# Antibody Fv variants against a bacterial FlgD/Vpr Ig-like domain-containing protein

Target, a FlgD/Vpr Ig-like domain-containing protein: MKNSILSGPLNQKKQIPKKYALYQNYPNPFNPTTVIRYDLPFAGRVDLEIYNILGQRVKTLVSAYQSAGRKSVVWDGKNDAGNLVSSGIYIYRMKTAKFRKCLKLVVLK

Starting Fv, numbered sequentially along each chain: VH: QVQLVETGGGLVQPGGSLRLSCEASEITYSYDFQTWVRQAPGKGLEWVSLITDSGVTHLSDSLKGRFTVSRDNSKNTMNLEMNSLRAGDTAVYYCAREPFEPFGIFDVWGQGTTVTVSS VL: AIQLTQSPSSLSASVGDRVTITCQATHDDGPYANWYQQKPGKAPKLLIYDTSTLQTGVPSRFSGSGFGTTFTFTISSLQPEDIATYFCHQRYFLYAIFGPGTKVEIK

Folding the sequences together gives this model.
Amino acid sequence: MKNSILSGPLNQKKQIPKKYALYQNYPNPFNPTTVIRYDLPFAGRVDLEIYNILGQRVKTLVSAYQSAGRKSVVWDGKNDAGNLVSSGIYIYRMKTAKFRKCLKLVVLK
Amino acid sequence: QVQLVETGGGLVQPGGSLRLSCEASEITYSYDFQTWVRQAPGKGLEWVSLITDSGVTHLSDSLKGRFTVSRDNSKNTMNLEMNSLRAGDTAVYYCAREPFEPFGIFDVWGQGTTVTVSS
Amino acid sequence: AIQLTQSPSSLSASVGDRVTITCQATHDDGPYANWYQQKPGKAPKLLIYDTSTLQTGVPSRFSGSGFGTTFTFTISSLQPEDIATYFCHQRYFLYAIFGPGTKVEIK
């Protein structure tokens, strides 16, 4: 770490997360927006999606290859078509090649 | 600290009806889901139904049309209405709490109530 | 159809033995497995959630692991009080899906 930092420009933080993580959104319940934070210990493909309680996908927040690091994404309570979803409990799922986790969040109107 | 108690089990003839109730000892969390799970004698656990914190219900596909789940406005009692009962419905019926977190688990169970469908 | 299987269906082991139970899912979208213990005549009790996280108050001899379609539950040193049936479980959206159970006995 210290030698590579001194040899050139380095915009990364010194510490990369050691484990995958998906955190509870904040604020929760939310109106109009919430932040979902997650950790990547290795670069790779990440999917982060919102589902209603029936299991239907409502929004794709992340579907991309990302570098290792601490990440966040904002959800404004809109589905993929750009319409506000109804208030209530939704499920968000993070999926990588090596990590999967679901959590619930609460939309207020 | 939260306790769940099922009532309403008993002996019933095929084609009959029963209403089960699950009473919680105290109000704990808004956003909890409530669930019925049954276990036939000598068999495994079978999910029956779910009711969300907002009153949305879902039943297993094989029980739709015969069973209905509901909750009283008090939020402390969940009911299972069972109609057109068959021998295959003989089981211990448990109620269980699904908390907001962690995702998808049942952390509190009642002691169960027994339903026997026999002539 | 979405199903969970377990192997073995039953086992008999000595006190102090390592016991391993496998749960297999028919789908690969299940993010984790939960494990319940049911002693004779009692309601199920949650032991492990999120594949590997012990519920509060559960002894450390219990553990879980797995990813994708295959999940493993282990008792590192079987105790007499561990005689029970063990169920794997997944929540798949609105559905709760249980494995058929594995009966554990002391020989």
């Amino acid at each position: 770490m210290k030698n590579s930092i001194l040899s050139g420009p380095l915009n990364q933080k010194k510490q990369i997360p050691k484990k995958y993580a998906l955190y509870q959104n904040y604020p929760n319940p939310f109106n109009p927006t919430t932040v979902i934070r997650y950790d990547l210990p290795f670069a790779g493909r990440v999917d982060l999606e919102i589902y209603n309680i029936l299991g239907q996908r409502v929004k794709t927040l992340v579907s991309a290859y990302q570098s290792a690091g601490r990440k966040s994404v904002v959800w404004d309570g809109k589905n993929d078509a750009g319409n506000l979803v109804s208030s209530g409990i939704y499920i968000y799922r993070m999926k990588t090649a090596k990590f999967r986790k679901c959590l619930k969040l609460v939309v207020l109107k | 600290q939260v306790q769940l108690v099922e009532t309403g089990g008993g002996l019933v003839q095929p084609g009959g009806s029963l209403r089960l109730s699950c009473e919680a000892s105290e109000i704990t969390y808004s956003y909890d889901f409530q669930t019925w799970v049954r276990q036939a004698p000598g068999k495994g656990l079978e999910w029956v139904s779910l009711i969300t914190d907002s009153g949305v219900t879902h039943l297993s596909d094989s029980l739709k049309g015969r069973f209905t789940v509901s909750r009283d406005n008090s939020k402390n009692t969940m009911n299972l209405e069972m109609n057109s009962l068959r021998a295959g419905d003989t089981a211990v019926y448990y109620c269980a709490r699904e908390p907001f977190e962690p995702f998808g688990i049942f952390d509190v169970w009642g002691q169960g109530t027994t339903v026997t469908v026999s002539s | 159809a979405i199903q969970l299987t377990q192997s073995p269906s039953s086992l008999s082991a000595s006190v102090g033995d390592r016991v391993t139970i496998t749960c297999q899912a028919t789908h690969d979208d299940g993010p984790y497995a939960n494990w319940y213990q049911q002693k004779p005549g009692k309601a199920p009790k949650l032991l492990i959630y999120d594949t590997s996280t012990l519920q509060t108050g559960v002894p450390s001899r219990f553990s879980g692991s797995g990813f994708g379609t295959t999940f493993t539950f282990t008792i590192s040193s079987l105790q007499p009080e561990d005689i029970a049936t063990y169920f794997c479980h997944q929540r798949y959206f609105l559905y709760a899906i249980f494995g058929p159970g594995t009966k554990v006995e002391i020989k």

All structures and outcomes below are computed predictions, not laboratory measurements.

## 1. VL p.Tyr32Ile

VL Tyr32, in CDR-L1, lightly brushes target Arg100, Lys101 and Cys102. Replacing it with isoleucine probably makes no real difference to binding. Ile32 has no consistent contact with the target, which suggests that the ring contributes little in this setting. The starting design remains the running best.

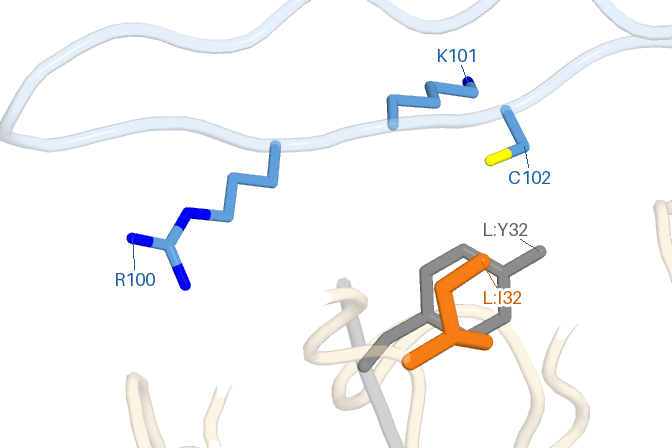
VL p.Tyr32Ile beside target Arg100, Lys101 and Cys102, with the old side chain gray, the new one orange and target residues blue. Each close-up shows one of several predicted models, with close polar atoms joined by dashes; the text counts only contacts that most of the models share.

## 2. VH p.Glu101His and VL p.Asp29Tyr

VH Glu101, in CDR-H3, grazes target Gln24, while VL Asp29, in CDR-L1, forms salt bridges with target Arg93 and Lys95. In a word, the prediction for this pair is worse, and by a wide margin. The variant cannot be placed reliably on the target. Removing an acid that faces basic residues is a plausible cause, but the replacements are not separated here.

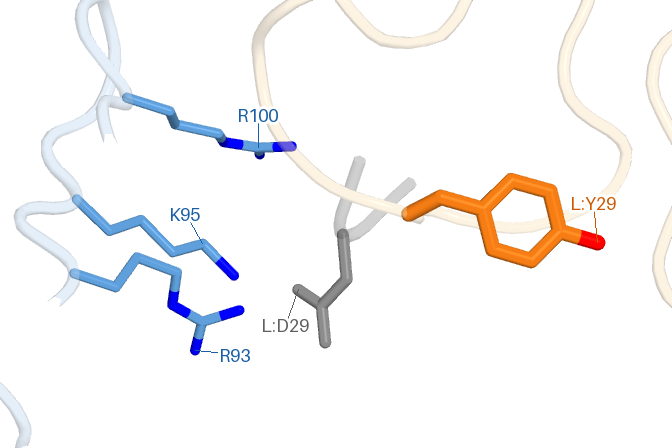
VL p.Asp29Tyr laid onto the earlier design's pose, with target Arg93, Lys95 and Arg100.

## 3. VL p.Asp29Val

Here VL Asp29, the partner of target Arg93 and Lys95, changes alone. For the valine variant, predicted affinity relative to the running best falls sharply. No dependable binding arrangement emerges. Valine is close to aspartate in size but can neither pair with a charge nor hydrogen-bond through its side chain, so the carboxylate appears to matter.

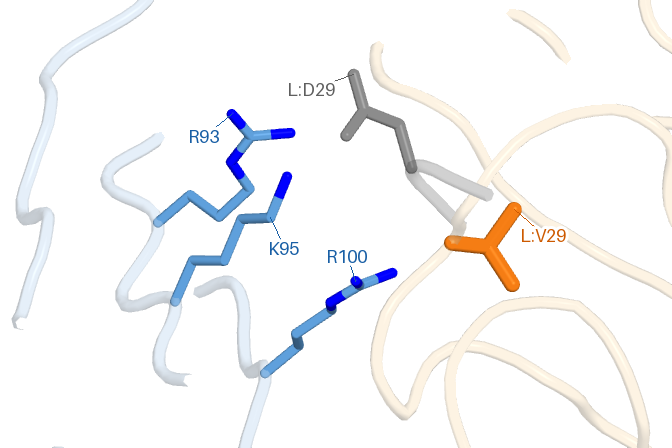
VL p.Asp29Val laid onto the earlier design's pose, with target Arg93, Lys95 and Arg100.

## 4. VH p.Tyr31Asn and p.Phe100Leu

VH Tyr31, in CDR-H1, rests against target Ile89 and Val106. VH Phe100, in CDR-H3, covers the target strand at Lys104, Leu105 and Val106. If we introduce both replacements, we expect much looser binding.

Asn31 only skims the tyrosine's partners, and Leu100 no longer reaches Leu105. VH Phe33 loses target Lys104 and VL Asp29 loses target Lys95, although some packing is gained elsewhere. Smaller side chains probably cover this largely hydrophobic patch less well, but neither replacement can be singled out.

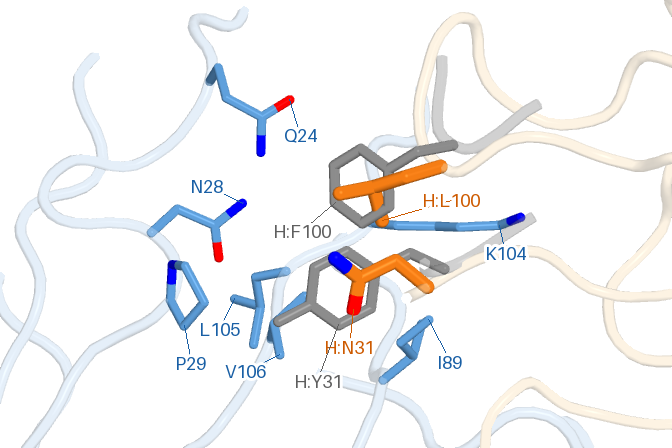
VH p.Phe100Leu and p.Tyr31Asn with target residues including Ile89, Lys104, Leu105 and Val106.

## 5. VH p.Phe100His

VH Phe100 lies along target Lys104, Leu105 and Val106. What histidine is predicted to do to binding, relative to the running best, is reduce it greatly. The position of the Fv on the target becomes uncertain. Histidine keeps a ring but is smaller and more polar, so this site seems to need a broad nonpolar face.

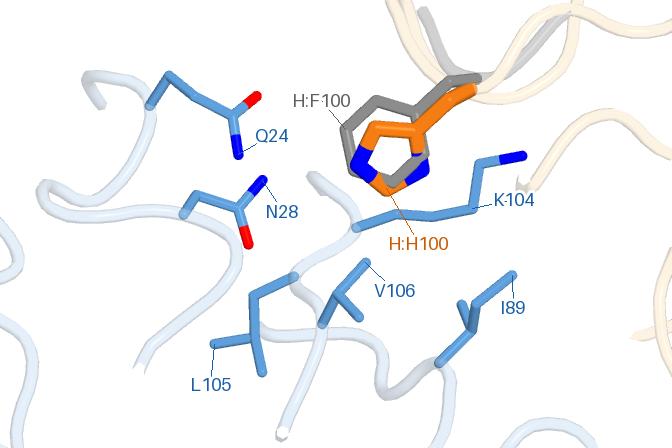
VH p.Phe100His with target residues including Lys104, Leu105 and Val106.

## 6. VL p.Asp28Val

VL Asp28, in CDR-L1, has a backbone hydrogen bond with target Arg100. Replacing it with valine probably impairs binding.

Val28 makes no lasting contact, and neighboring VL Asp29 loses its salt bridge to target Lys95. New VH contacts with target Ile53 and Lys104 apparently do not compensate. Valine may alter the loop's shape, and it also removes negative charge near a basic surface.

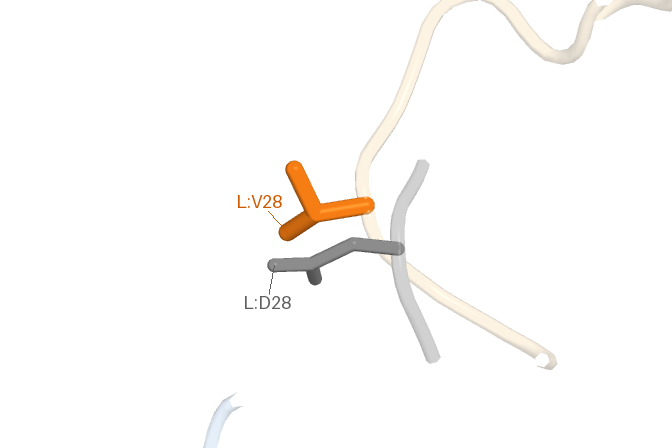
VL p.Asp28Val, with the old binder laid onto the new pose and no target residue near enough to draw.

## 7. VH p.Tyr31Val and p.Phe103Leu

VH Tyr31 contacts target Ile89 and Val106, while VH Phe103, in CDR-H3, sits against target Ile91, Cys102 and Lys104. The predicted verdict on this pair is much worse. No trustworthy model of the complex results. Both new side chains are hydrophobic, so the loss of size and flat ring shape may be the problem, at either position or both.

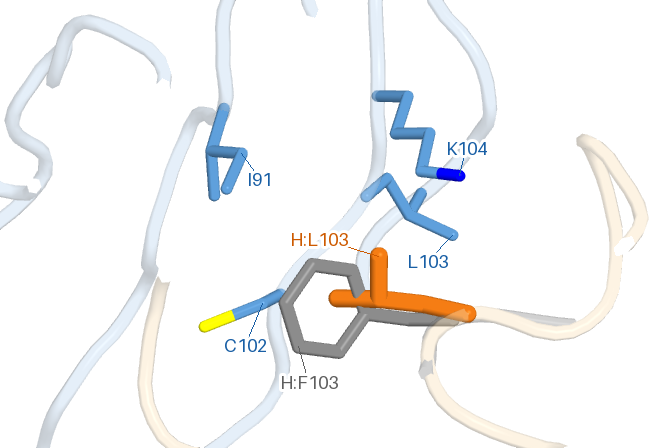
VH p.Phe103Leu with target Ile91, Cys102, Leu103 and Lys104.

## 8. VH p.Phe103Tyr and VL p.Pro31Tyr

VH Phe103 contacts target Ile91, Cys102 and Lys104, and VL Pro31, in CDR-L1, leans on target Arg100. For the double tyrosine variant, predicted affinity relative to the running best rises.

VH Tyr103 keeps the phenylalanine's partners, and VL Tyr31 lightly touches target Arg93, Arg100 and Cys102. VH Pro99 gains a backbone hydrogen bond to target Lys104. VL Asp28 gains a salt bridge with target Arg100, while VL Asp29 loses its bridge to Lys95. The benefit may come from a resettled interface and cannot be assigned to either tyrosine. Both are carried forward in the new running best.

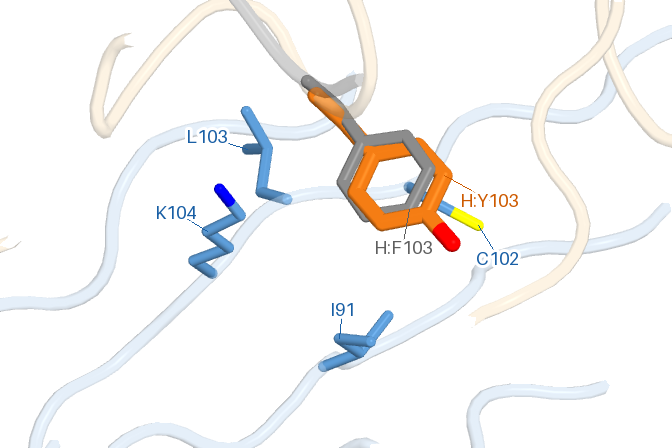
VH p.Phe103Tyr with target Ile91, Cys102, Leu103 and Lys104.

## 9. VL p.Asp29Phe

In the running best, VL Asp29 no longer holds a persistent contact with the target. If we introduce phenylalanine, the expected result is far looser binding.

Phe29 finds no partner either, and in CDR-L3, VL Phe93 and Leu94 both lose target Leu54. Direct contacts at position 29 do not explain the result. Together with the tyrosine and valine variants, it suggests that aspartate helps through overall charge or loop shape.

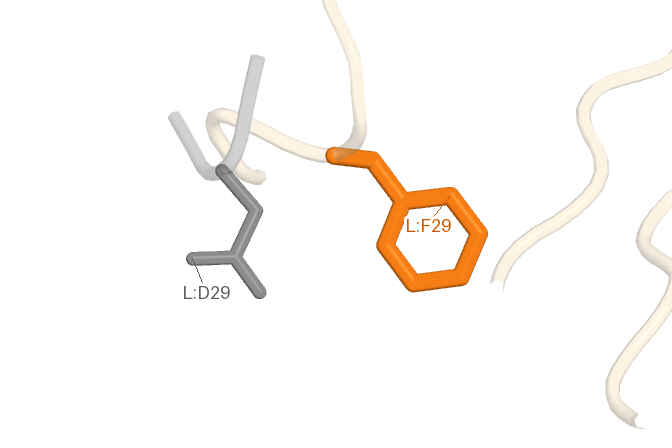
VL p.Asp29Phe, with no target residue near enough to draw.

## 10. VL p.Gly30Ser

VL Gly30, in CDR-L1, makes glancing contact with target Arg100. What serine does to modelled binding is reduce it severely.

Ser30 retains that light touch, but the framework residue VL Phe67 loses target Ala97, Phe99 and Arg100, while VL Tyr31 picks up target Lys98. Glycine may allow a backbone shape or close fit that keeps Phe67 against this target loop.

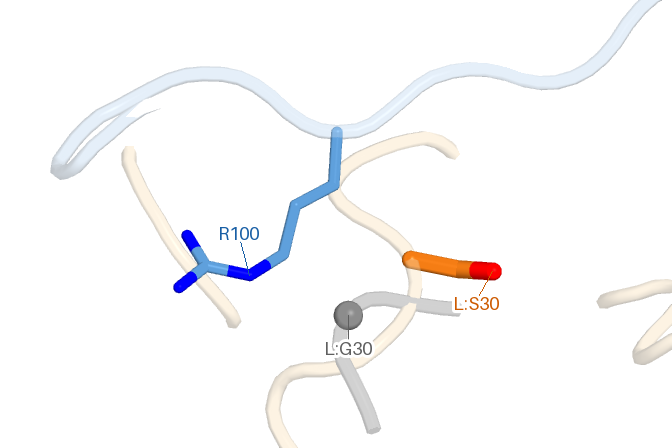
VL p.Gly30Ser with target Arg100.

## 11. VH p.Pro99Arg and VL p.Leu94Phe

VH Pro99, in CDR-H3, has a backbone hydrogen bond with target Lys104. VL Leu94 nestles against target Ile53 and Leu54 in a loop. Together, these replacements probably impair binding greatly.

Arg99 keeps the hydrogen bond, and Phe94 trades target Leu54 for Ile91. VH His58 gains contacts with target Ile53 and Leu54, but VL Phe67 loses target Ala97, Lys98 and Phe99. Either the bulkier ring or the added positive charge near a lysine could be shifting the Fv.

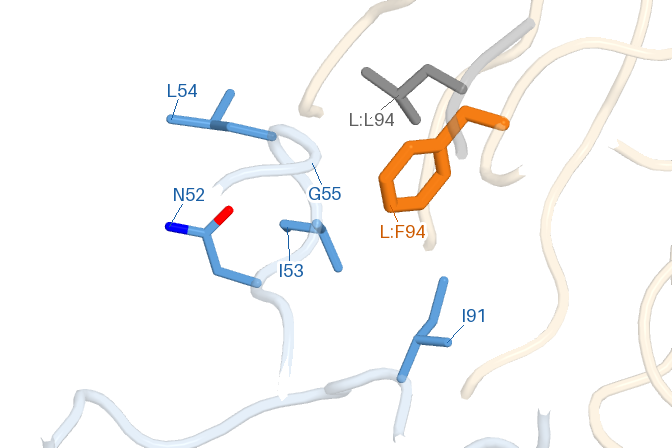
VL p.Leu94Phe with target Asn52, Ile53, Leu54, Gly55 and Ile91.

## 12. VH p.Tyr31Gly and VL p.Gly30Tyr

VH Tyr31 covers target Ile89 and Val106, whereas VL Gly30 just grazes target Arg100. Summed up in a word, the prediction is worse.

VH Gly31 keeps only faint contact with Ile89. VL Tyr30 reaches target Lys101 and Cys102, and VL Asp29 regains its bridge to target Arg93. However, VH Pro99 loses its hydrogen bond, VH Val56 loses target Ile53 and VL Phe67 loses target Ala97. The new contacts seem not to repay these losses, and either replacement may be responsible.

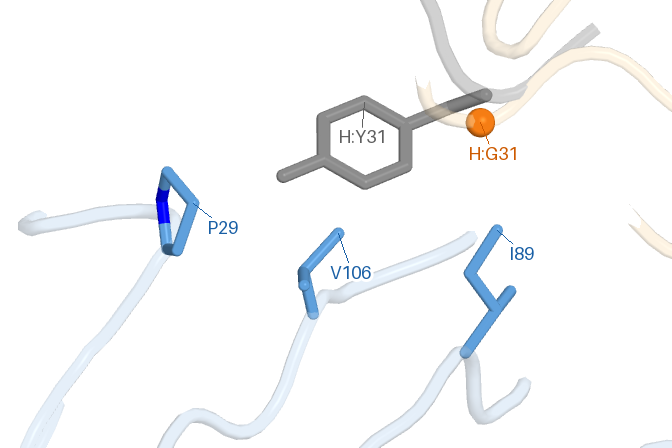
VH p.Tyr31Gly with target Pro29, Ile89 and Val106.

## 13. VL p.Tyr32Phe and p.Phe93Asn

VL Tyr32 brushes target Arg100 and Cys102, and VL Phe93 spreads across target Tyr51, Leu54, Gly55 and Ile91. For this variant, computed affinity relative to the running best falls.

Phe32 sits more firmly against target Arg100, Lys101 and Cys102, but Asn93 retains only Gly55. A small polar side chain on a hydrophobic patch is the likelier cause, since position 32 earlier tolerated isoleucine, although p.Phe93Asn is not tested alone.

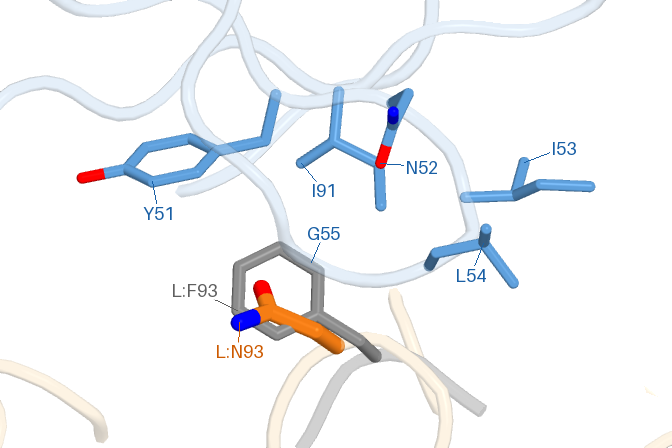
VL p.Phe93Asn with target residues including Tyr51, Leu54, Gly55 and Ile91.

## 14. VL p.Gly30Ala

VL Gly30 lies at the edge of contact with target Arg100. If we introduce alanine, the prediction is looser binding, though the drop is smaller than with serine.

Ala30 still grazes Arg100. VL Tyr31 gains target Lys98 and Phe99, VL Phe67 loses target Ala97 and Lys98, and VH Pro99 loses its hydrogen bond. Serine, tyrosine and alanine at position 30 all accompany a loss of Phe67 contact, suggesting that even a methyl group disturbs the fit.

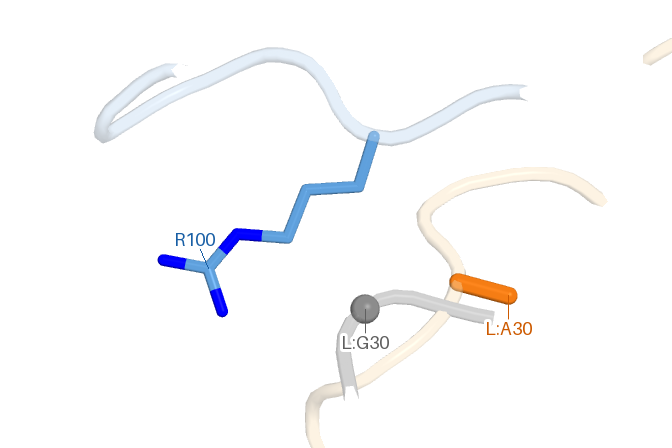
VL p.Gly30Ala with target Arg100.

## 15. VL p.Asp50Glu

VL Asp50, in CDR-L2, only just reaches target Lys101. What glutamate is predicted to do to binding is improve it.

Glu50 lies against Lys101 and forms a salt bridge with it. VL Tyr31 also gains Lys101, and VL Phe93 gains target Ile53 and Arg93. The extra methylene probably brings the same charge within comfortable reach of the lysine. This replacement joins the two tyrosines in the running best.

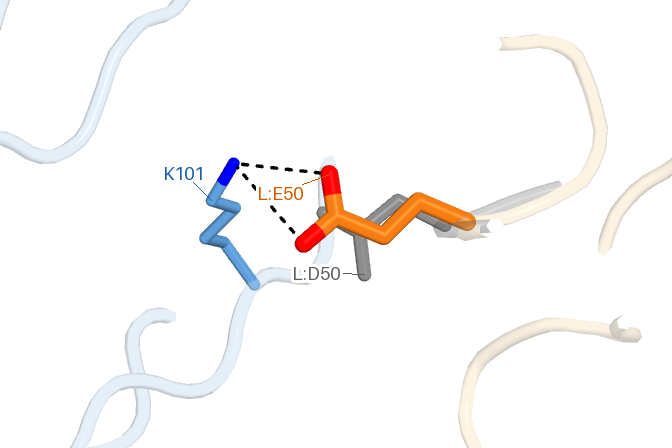
VL p.Asp50Glu with target Lys101.

## 16. VH p.Tyr31Met and VL p.Glu50Asp

VH Tyr31 now contacts target Pro29, Ile89 and Val106, and VL Glu50 both lies against target Lys101 and pairs with its charge. This combination probably impairs binding.

Met31 keeps only Ile89. Asp50 manages a salt bridge here but loses the packing, while VL Tyr31 loses target Lys101 and Cys102 and VL Phe93 loses target Ile53. Glutamate's advantage may therefore involve packing as well as charge, though methionine's narrower coverage could also contribute to the decline.

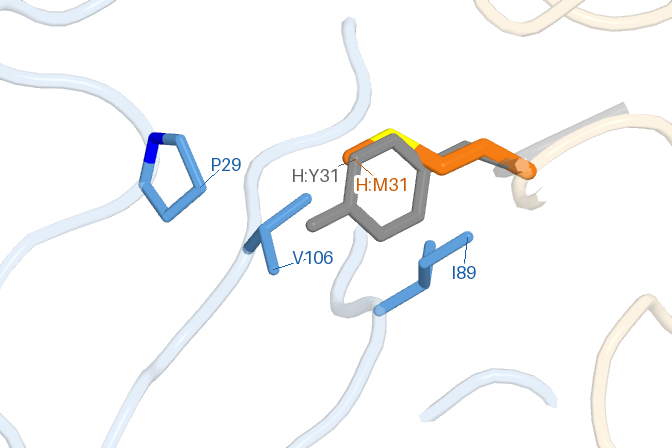
VH p.Tyr31Met with target Pro29, Ile89 and Val106.

## 17. VH p.Glu98Lys

VH Glu98, in CDR-H3, forms a salt bridge with target Lys104. The predicted verdict on lysine here is far worse. The variant has no reliable placement on the target. Reversing the charge probably turns attraction into repulsion at a residue that VH Phe33, Pro99, Phe100 and Tyr103 also contact.

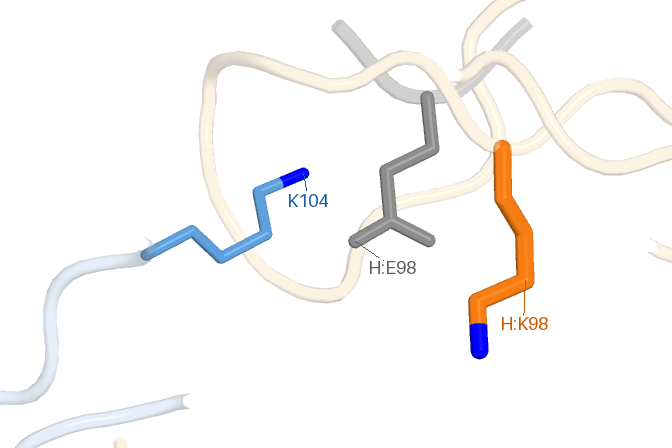
VH p.Glu98Lys with target Lys104.

## The best design

The best design overall is variant 15, carrying VH p.Phe103Tyr, VL p.Pro31Tyr and VL p.Asp50Glu. It is predicted to bind far better than the starting Fv, and its interface is modelled with confidence.

Final sequence: VH: QVQLVETGGGLVQPGGSLRLSCEASEITYSYDFQTWVRQAPGKGLEWVSLITDSGVTHLSDSLKGRFTVSRDNSKNTMNLEMNSLRAGDTAVYYCAREPFEPYGIFDVWGQGTTVTVSS VL: AIQLTQSPSSLSASVGDRVTITCQATHDDGYYANWYQQKPGKAPKLLIYETSTLQTGVPSRFSGSGFGTTFTFTISSLQPEDIATYFCHQRYFLYAIFGPGTKVEIK

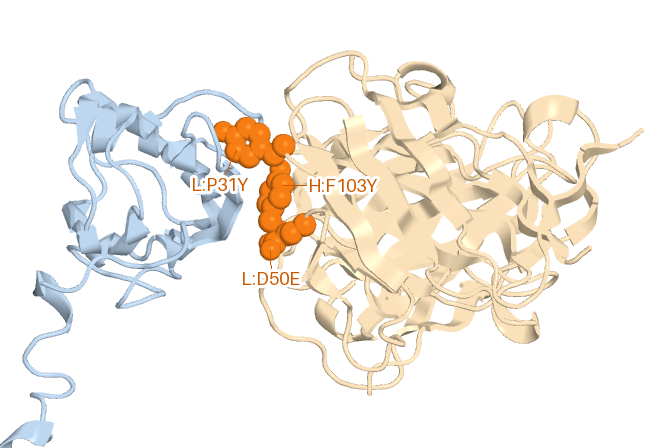
The whole final complex, with the target pale blue, the binder pale orange and side chains that differ from the start as orange spheres.

## What this target wants from a binder

The predictions favor broad aromatic side chains on the target's hydrophobic surfaces. VH Tyr31 and Phe100 cover the area around target Ile89, Leu105 and Val106, and VH Tyr103 covers target Ile91 and Cys102. VL Phe93 and Leu94 hold the target's Ile53–Gly55 loop, while framework VL Phe67 holds target Ala97–Arg100. The evidence for a large nonpolar ring is clearest at VH 100, because the other replacements at these sites come in pairs.

They also favor acids facing the target's basic residues: VH Glu98 for Lys104, VL Glu50 for Lys101 and VL Asp28 for Arg100. VL Tyr31 suits the same basic face, lying against it and hydrogen-bonding to target Arg93 in the final model. VL Asp29 and Gly30 are best kept despite their sparse direct contact, whereas VL 32 appears more tolerant.

The predictions argue against positive charge near target Lys104, hydrophobic replacements for the CDR-L1 aspartates, any added side chain at VL 30, and trading the main interface rings for smaller side chains.